How does an antibody grip a surface where many residues have almost no side chain to hold? This site on a bacterial Rieske domain-containing protein mixes glycines and alanines with charged groups and a few hydrophobic residues. A binder has to fit that uneven surface and compensate the polar groups it strips of water.

The target sequence is: MSAFVKAARVAELAPGTMKQVAIGPRRVLLANVGGQFFAVDDTCTHEDASLSRGVLRGEWVKCPLHGSRFNVRTGEVVEDPASETLATYPVRIEGDEVWIGTPS

The starting antibody Fv, with heavy and light variable domains, is: VH: EVQLVQSGAEVKKPGESLKISCKGSGYSFTSSLIGWVRQMPGKGLEWMGIISFSDSYTRYSPSFQGQVTISADKSISTAYLQWSSLKASDTAMYYCARRGSETNYGFNLAYWGQGTLVTVSS VL: QSVLTQPPSVSGAPGQRVTISCTGSSSNIGEGNYVHWYQQLPGTAPKLLIYGNNNRPSGVPDRFSGSKSGTSASLAITGLQSEDEADYYCQSWDGSSSASVFGGGTKLTVL

Predicted structure:
Amino acid sequence: MSAFVKAARVAELAPGTMKQVAIGPRRVLLANVGGQFFAVDDTCTHEDASLSRGVLRGEWVKCPLHGSRFNVRTGEVVEDPASETLATYPVRIEGDEVWIGTPS
Amino acid sequence: EVQLVQSGAEVKKPGESLKISCKGSGYSFTSSLIGWVRQMPGKGLEWMGIISFSDSYTRYSPSFQGQVTISADKSISTAYLQWSSLKASDTAMYYCARRGSETNYGFNLAYWGQGTLVTVSS
Amino acid sequence: QSVLTQPPSVSGAPGQRVTISCTGSSSNIGEGNYVHWYQQLPGTAPKLLIYGNNNRPSGVPDRFSGSKSGTSASLAITGLQSEDEADYYCQSWDGSSSASVFGGGTKLTVL
């Protein structure tokens, strides 16, 4: 438990939506994909833009600046110009709360 | 084991207010996500909304937004469904249900109360 | 008229297999949202039967199974028994309604 912190309420994040959350000094994108939560770095690896201000479609998030796409489950780049993966964060559901751990 | 016990049946007239309750038993202070479901006589189930017990954050179905108030008192493990002015069309069975808390599968309703029958007639 | 469409009724003889369909759209099941199933015996509260498309809660017999494909889901019941006579509901999140929705329900009759 010491590695996990409360990041959101389950009820506040509907399927198909995402938000930025703070995990210590890190900005983290928390996404609800079809009822399952995923967490990745919020900063696009191509340019310093917030992915949570972009578009979520299924498992893909599109950066609002230059259109790089990432898989929120794996952090992998699926559309350039980005070339580096996002860090992923473990997610745990406890009651009505979403908890996020340190990056793997 | 989680159990949900609802308040008893109500017979009301149009225009009256009503607050029905859903009490969790067998626990003292746990986080819960509680939903309310309406079933009109002879009809199917309708999802009304959900509440986070820990801080009373609510999400309503748009069909019920502004029609009812969902609230909670976590000190007594109780959720509420409330009308300020009942209509005859509010006649229905009302269920509370608790989301399965250890699964990452959206808004599945794992534990159900016995229901509260609300009858609104002149 | 329900966002998730179920047949109003199905029937089967004891020991047979029946299926109950739940037809949605691209805004719910087709978006990849989970489907849950509930059994409601006459005069009782609903009971969670299947969650997350195909998972059975503890105590639910393995003759109940769920599947999902495209914009539709299906509940299968094998080895049909008289106590299976009930109403069955599917449920999924619907993005266009911004709500969780139930199907219209299916009455299963055991002949």

Residues are numbered sequentially along each chain, not by an antibody scheme. All structures here are predicted, and all changes in binding are computed from them rather than measured. Each mutant is compared with the parent sequence, meaning the best design so far.

Does predicted binding survive heavy Ser52→Leu intact? No, it weakens sharply. The serine nestles against target Asp96, and with leucine the antibody cannot be placed reliably. A bulky hydrophobic group probably fits poorly beside that carboxylate.

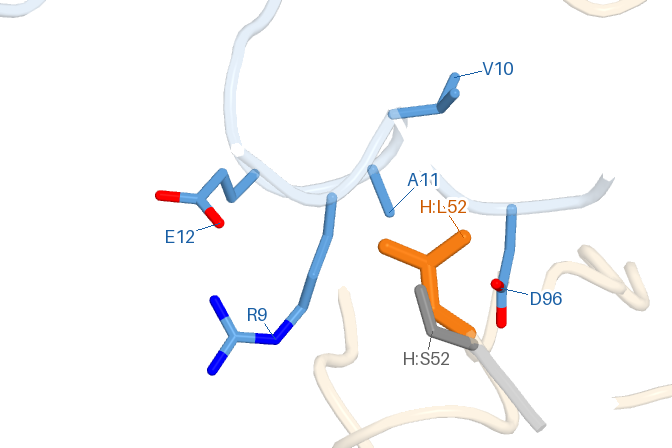
Heavy Ser52→Leu is overlaid on the parent pose, with the old side chain gray, the new one orange and target residues, including Ala11 and Asp96, blue. Each close-up shows one of several predicted models, with close polar atoms joined by dashes; the discussion ignores those that don't recur across predictions.

In the model, does heavy Ser54→Pro tighten or loosen the complex? It loosens it greatly. This serine hydrogen-bonds to target Asp96 through both backbone and side chain. Proline has neither a backbone NH nor a hydroxyl, which may explain why no convincing complex emerges.

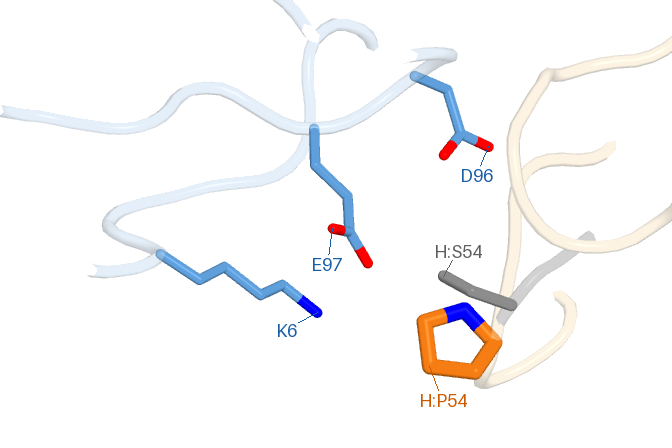
Heavy Ser54→Pro is shown with target Lys6, Asp96 and Glu97.

Does heavy Ser54→Lys compromise recognition of the target? Yes, predicted recognition suffers badly, and the binding geometry becomes uncertain. A positive charge looks attractive near target Asp96, but lysine's long arm presumably cannot reproduce serine's close hydrogen bond.

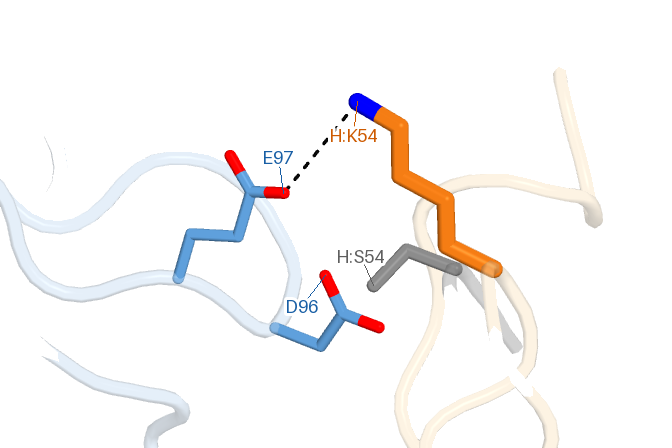
Heavy Ser54→Lys appears beside target Asp96 and Glu97.

Is the interaction likely to be reinforced by heavy Arg59→Tyr? No, it is predicted to be undermined. Arginine hydrogen-bonds to the backbone of target Ala11. A rigid tyrosine may miss that bond, though the mutant's structure is too uncertain to confirm this.

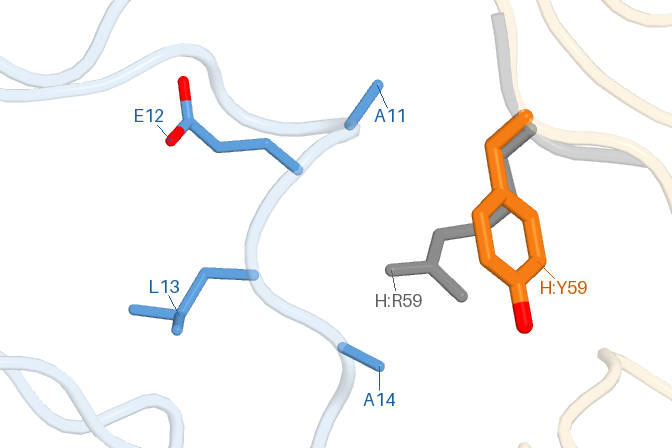
Heavy Arg59→Tyr is drawn with target Ala11 through Ala14.

Is light Asn33→Leu predicted to strengthen or weaken binding? It is predicted to weaken it severely. Asparagine rests against target Gly34, while the mutant has no dependable docking arrangement. Glycine offers mostly polar backbone, which plausibly suits an amide better than a branched hydrocarbon.

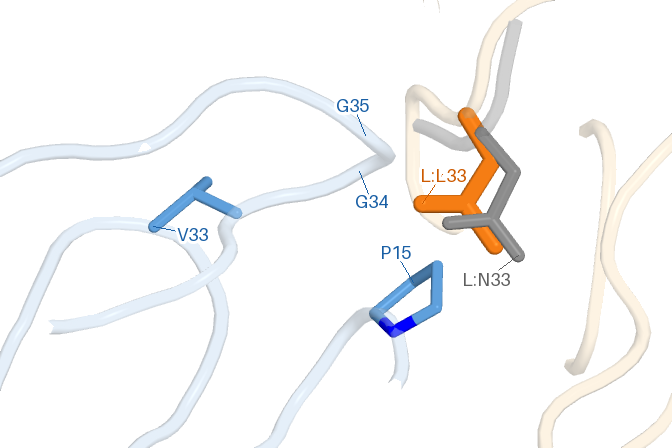
Light Asn33→Leu is overlaid on the parent pose near target Val33, Gly34 and Gly35.

Does binding survive light Trp93→Tyr intact? Yes, predicted binding stays about the same. Either ring lies against target Ala14 and Pro15, suggesting that a smaller aromatic face suffices. Nearby, heavy Arg59 gains contact with target Ala14, and heavy Phe107 shifts from target Ala11 to Val10. With no clear gain, the parent sequence keeps tryptophan.

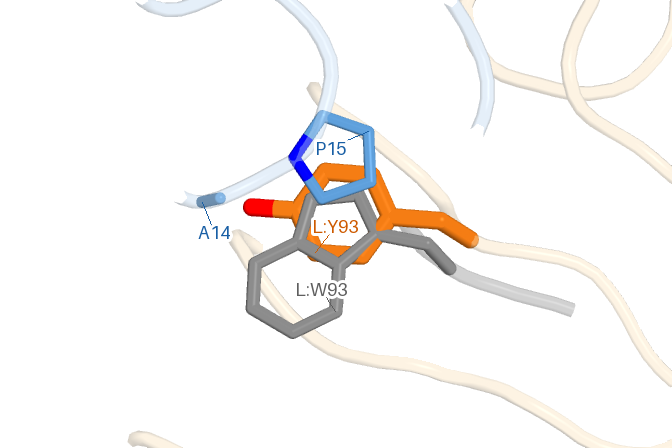
Light Trp93→Tyr is shown with target Ala14 and Pro15.

Does light Tyr34→Gln tighten or loosen the modelled complex? It tightens it considerably, and this mutant becomes the parent sequence. Glutamine keeps the backbone hydrogen bond to target Gly34 and the packing against Gly34 and Gly35, but gives up tyrosine's contacts with target Gln36. Heavy Tyr105 now leans on that glutamine, and heavy Ser101 gains a backbone hydrogen bond with target Gly95. Removing the ring may let the heavy CDR3 loop settle closer.

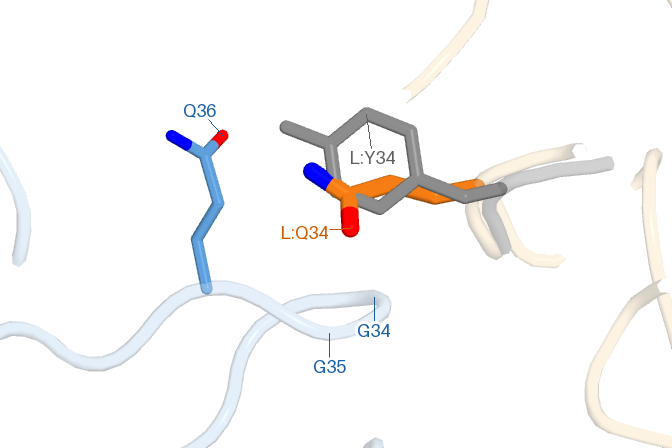
Light Tyr34→Gln appears with target Gly34, Gly35 and Gln36.

Do heavy Leu33→Ser, heavy Arg99→Tyr and light Glu31→Asp together compromise recognition? Yes, predicted recognition falls steeply. In the parent sequence, heavy Leu33 covers target Val10, Ala11 and Asp96, heavy Arg99 also meets Val10, and light Glu31 has no steady contact. Lost packing is a plausible cause, but the mutant yields no trustworthy structure and the mutations cannot be separated.

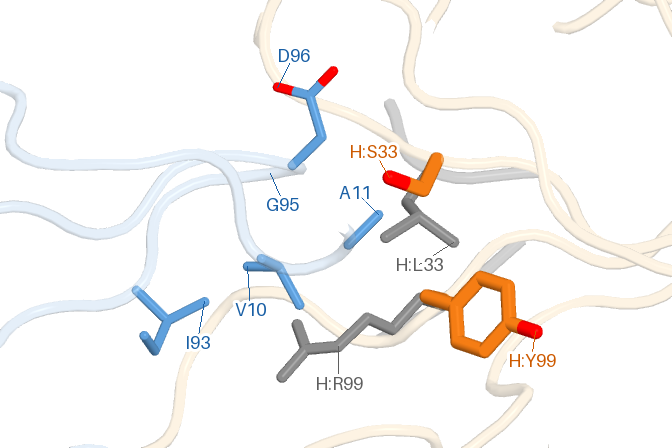
Heavy Leu33→Ser and Arg99→Tyr are overlaid on the parent pose near target Val10, Ala11 and Asp96.

Are heavy Glu102→Asp, heavy Thr103→Asp and light Glu31→Ala likely to reinforce the interaction? Yes, the model finds it reinforced, and all three are carried forward. Both heavy positions only graze target Ile93 before and after, with heavy Asp102 also brushing target Glu94. Light position 31 still has no lasting contact. These small differences do not explain the gain.

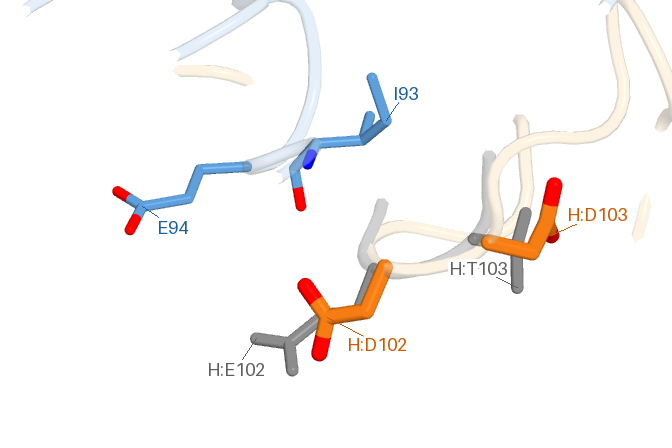
Heavy Glu102→Asp and Thr103→Asp are drawn with target Ile93 and Glu94.

Should combining heavy Ser54→Lys, heavy Phe107→Tyr and light Gln34→Tyr strengthen or weaken binding? The prediction is much weaker binding. Lysine trades serine's bonds to target Asp96 for a salt bridge with Glu97, close to the like charge of target Lys6. Heavy Tyr107 only skims target Ala11, where phenylalanine packed, and heavy Tyr105 loses target Gln36 as light Tyr34 reclaims it. New hydrogen bonds from heavy Ser52 and Arg99 evidently do not compensate.

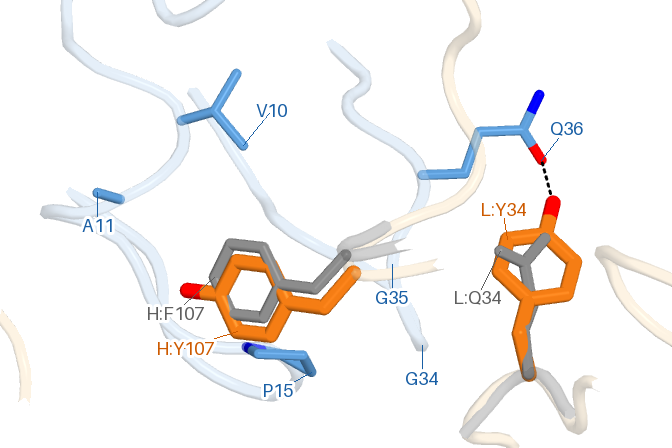
Light Gln34→Tyr and heavy Phe107→Tyr appear with target Val10, Ala11, Pro15 and Gly34 through Gln36.

Does binding come through heavy Arg99→Ser intact? No, it weakens drastically in the model. Arginine lies against target Val10, whereas serine makes no steady contact. The long side chain seems to supply reach, and it may also support the shape of its loop.

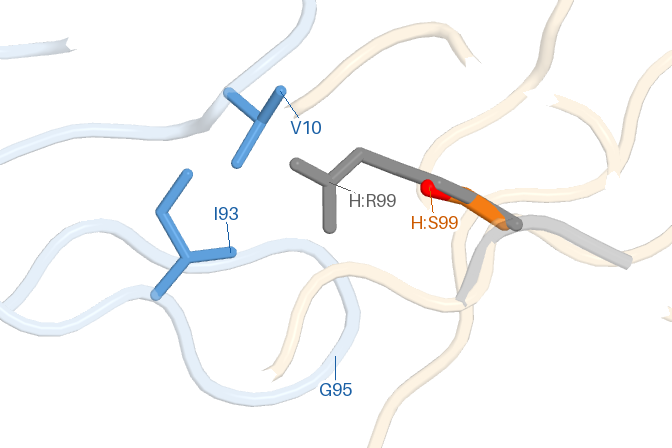
Heavy Arg99→Ser is shown with target Val10, Ile93 and Gly95.

Does light Gln34→Ile tighten or loosen the computed complex? It tightens it, and isoleucine joins the parent sequence. The backbone bond to target Gly34 and the packing against Gly34 and Gly35 persist, so the contacts alone give no reason. Isoleucine's less flexible, β-branched side chain might hold the same arrangement more steadily.

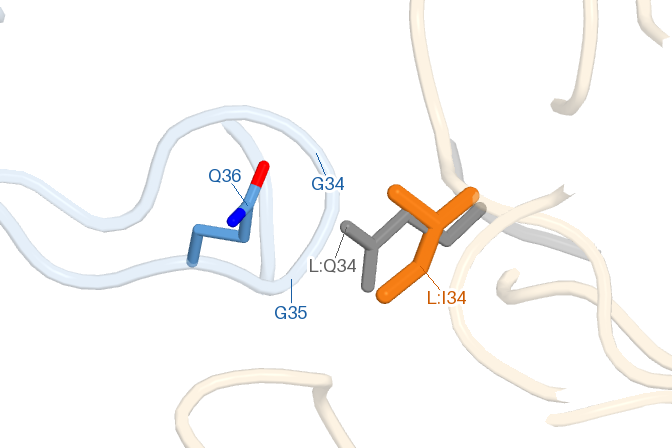
Light Gln34→Ile is drawn with target Gly34, Gly35 and Gln36.

Is recognition compromised by heavy Asp55→Tyr, heavy Tyr105→Trp and light Gly32→Leu? Yes, the model finds it severely compromised and cannot settle on a placement. Tyrosine cannot replace heavy Asp55's salt bridge to target Arg9. The other mutations add bulk where heavy Tyr105 meets target Gln36 and light Gly32 grazes target Gly34. Any of the three could contribute.

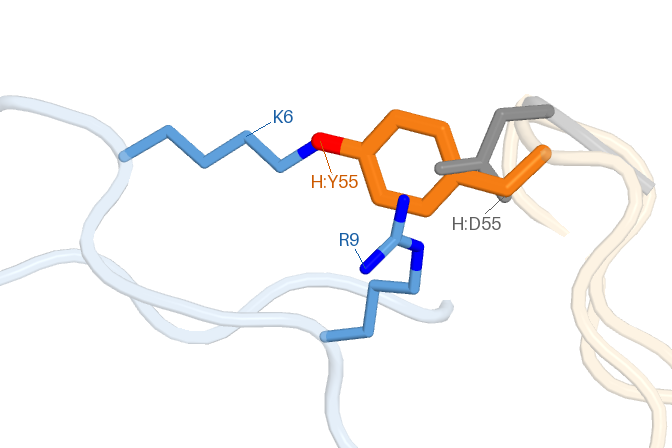
Heavy Asp55→Tyr is overlaid on the parent pose near target Lys6 and Arg9.

Might heavy Phe53→Lys, Asp102→Ile and Asn104→Gln reinforce the interaction? No, they are predicted to undermine it greatly. Heavy Lys53 keeps the backbone bond to target Asp96, while heavy Ile102 loses aspartate's faint contacts. Heavy Gln104 hydrogen-bonds to target Gln36 and Phe37 but lacks asparagine's packing against Phe37 and Ile93. Despite some new contacts elsewhere, heavy Arg59 and Ser101 lose their bonds to target Glu12 and Gly95, respectively, suggesting a shifted fit.

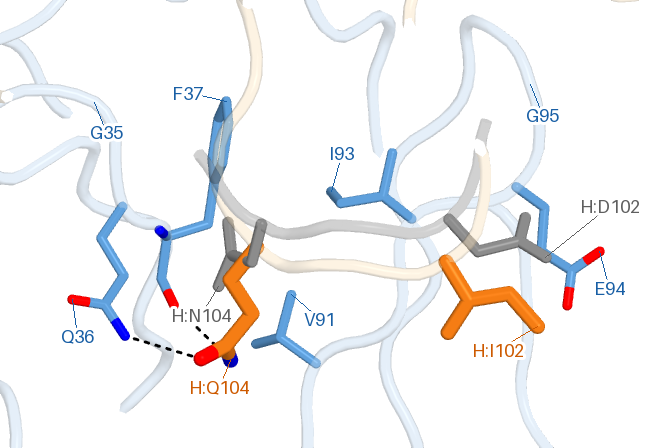
Heavy Asn104→Gln and Asp102→Ile appear with target Gln36, Phe37, Ile93 and Glu94.

Are heavy Ser54→Met, Asn104→Met and Phe107→Tyr expected to strengthen or weaken binding? They are expected to weaken it substantially, leaving no well-defined complex. The methionines remove polar groups that bond to target Asp96 and the Phe37 backbone, while tyrosine adds a hydroxyl to the ring beside target Ala11. Each mutation's share of the loss is unknown.

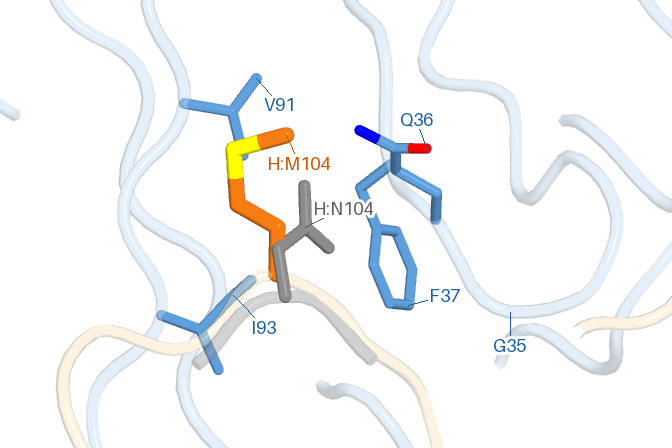
Heavy Asn104→Met is shown with target Gln36, Phe37 and Ile93.

Does binding withstand heavy Tyr105→Thr, light Gly32→Asn and light Ile34→Leu? No, predicted binding drops sharply. Threonine loses the ring's contact with target Gln36, which light Leu34 now touches, and light Asn32 makes only glancing contacts. Heavy Ser52 gains a hydrogen bond to target Asp96, but heavy Ser101 and Phe107 lose their holds on target Gly95 and Ala11. The heavy CDR3 loop may be less well seated.

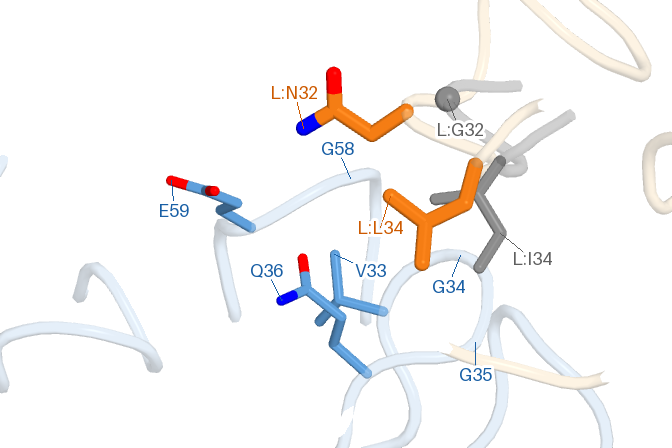
Light Ile34→Leu and Gly32→Asn are drawn with target Val33 through Gln36, Gly58 and Glu59.

The best design overall carries heavy Glu102→Asp and Thr103→Asp with light Glu31→Ala and Tyr34→Ile, and it is predicted to bind far better than the start.

Its sequence is: VH: EVQLVQSGAEVKKPGESLKISCKGSGYSFTSSLIGWVRQMPGKGLEWMGIISFSDSYTRYSPSFQGQVTISADKSISTAYLQWSSLKASDTAMYYCARRGSDDNYGFNLAYWGQGTLVTVSS VL: QSVLTQPPSVSGAPGQRVTISCTGSSSNIGAGNIVHWYQQLPGTAPKLLIYGNNNRPSGVPDRFSGSKSGTSASLAITGLQSEDEADYYCQSWDGSSSASVFGGGTKLTVL

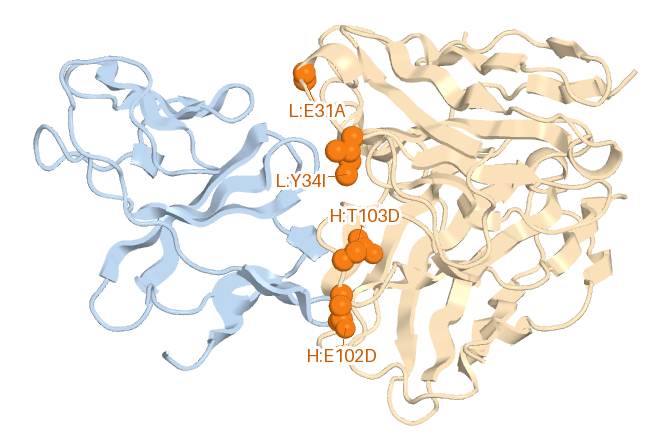
The final complex shows the target in pale blue and the antibody in pale orange, with side chains that differ from the start as orange spheres.

The predictions favor small polar residues around target Asp96, namely serines at heavy 52 and 54. Around target Val10 and Ala11, they favor the reach of heavy Arg59 and Arg99. Heavy Leu33, Ile50, Tyr57 and Phe107 pack onto the same patch, and heavy Asp55 pairs with target Arg9, although none of these five is tested alone.

Along target Gly34 through Phe37, the favored design bonds to backbone through light position 34 and heavy Asn104 and Gly106, with light Asn33 alongside. At light 34, isoleucine does better than glutamine, and glutamine much better than tyrosine, perhaps because both leave target Gln36 to heavy Tyr105. Either tryptophan or tyrosine serves at light 93, over target Ala14 and Pro15.

The predictions argue against leucine at heavy 52 or light 33, proline or a long side chain at heavy 54, tyrosine at heavy 59 and a short side chain at heavy 99. On this surface, they appear to value a close fit and well-placed hydrogen bonds above extra bulk or a tempting opposite charge.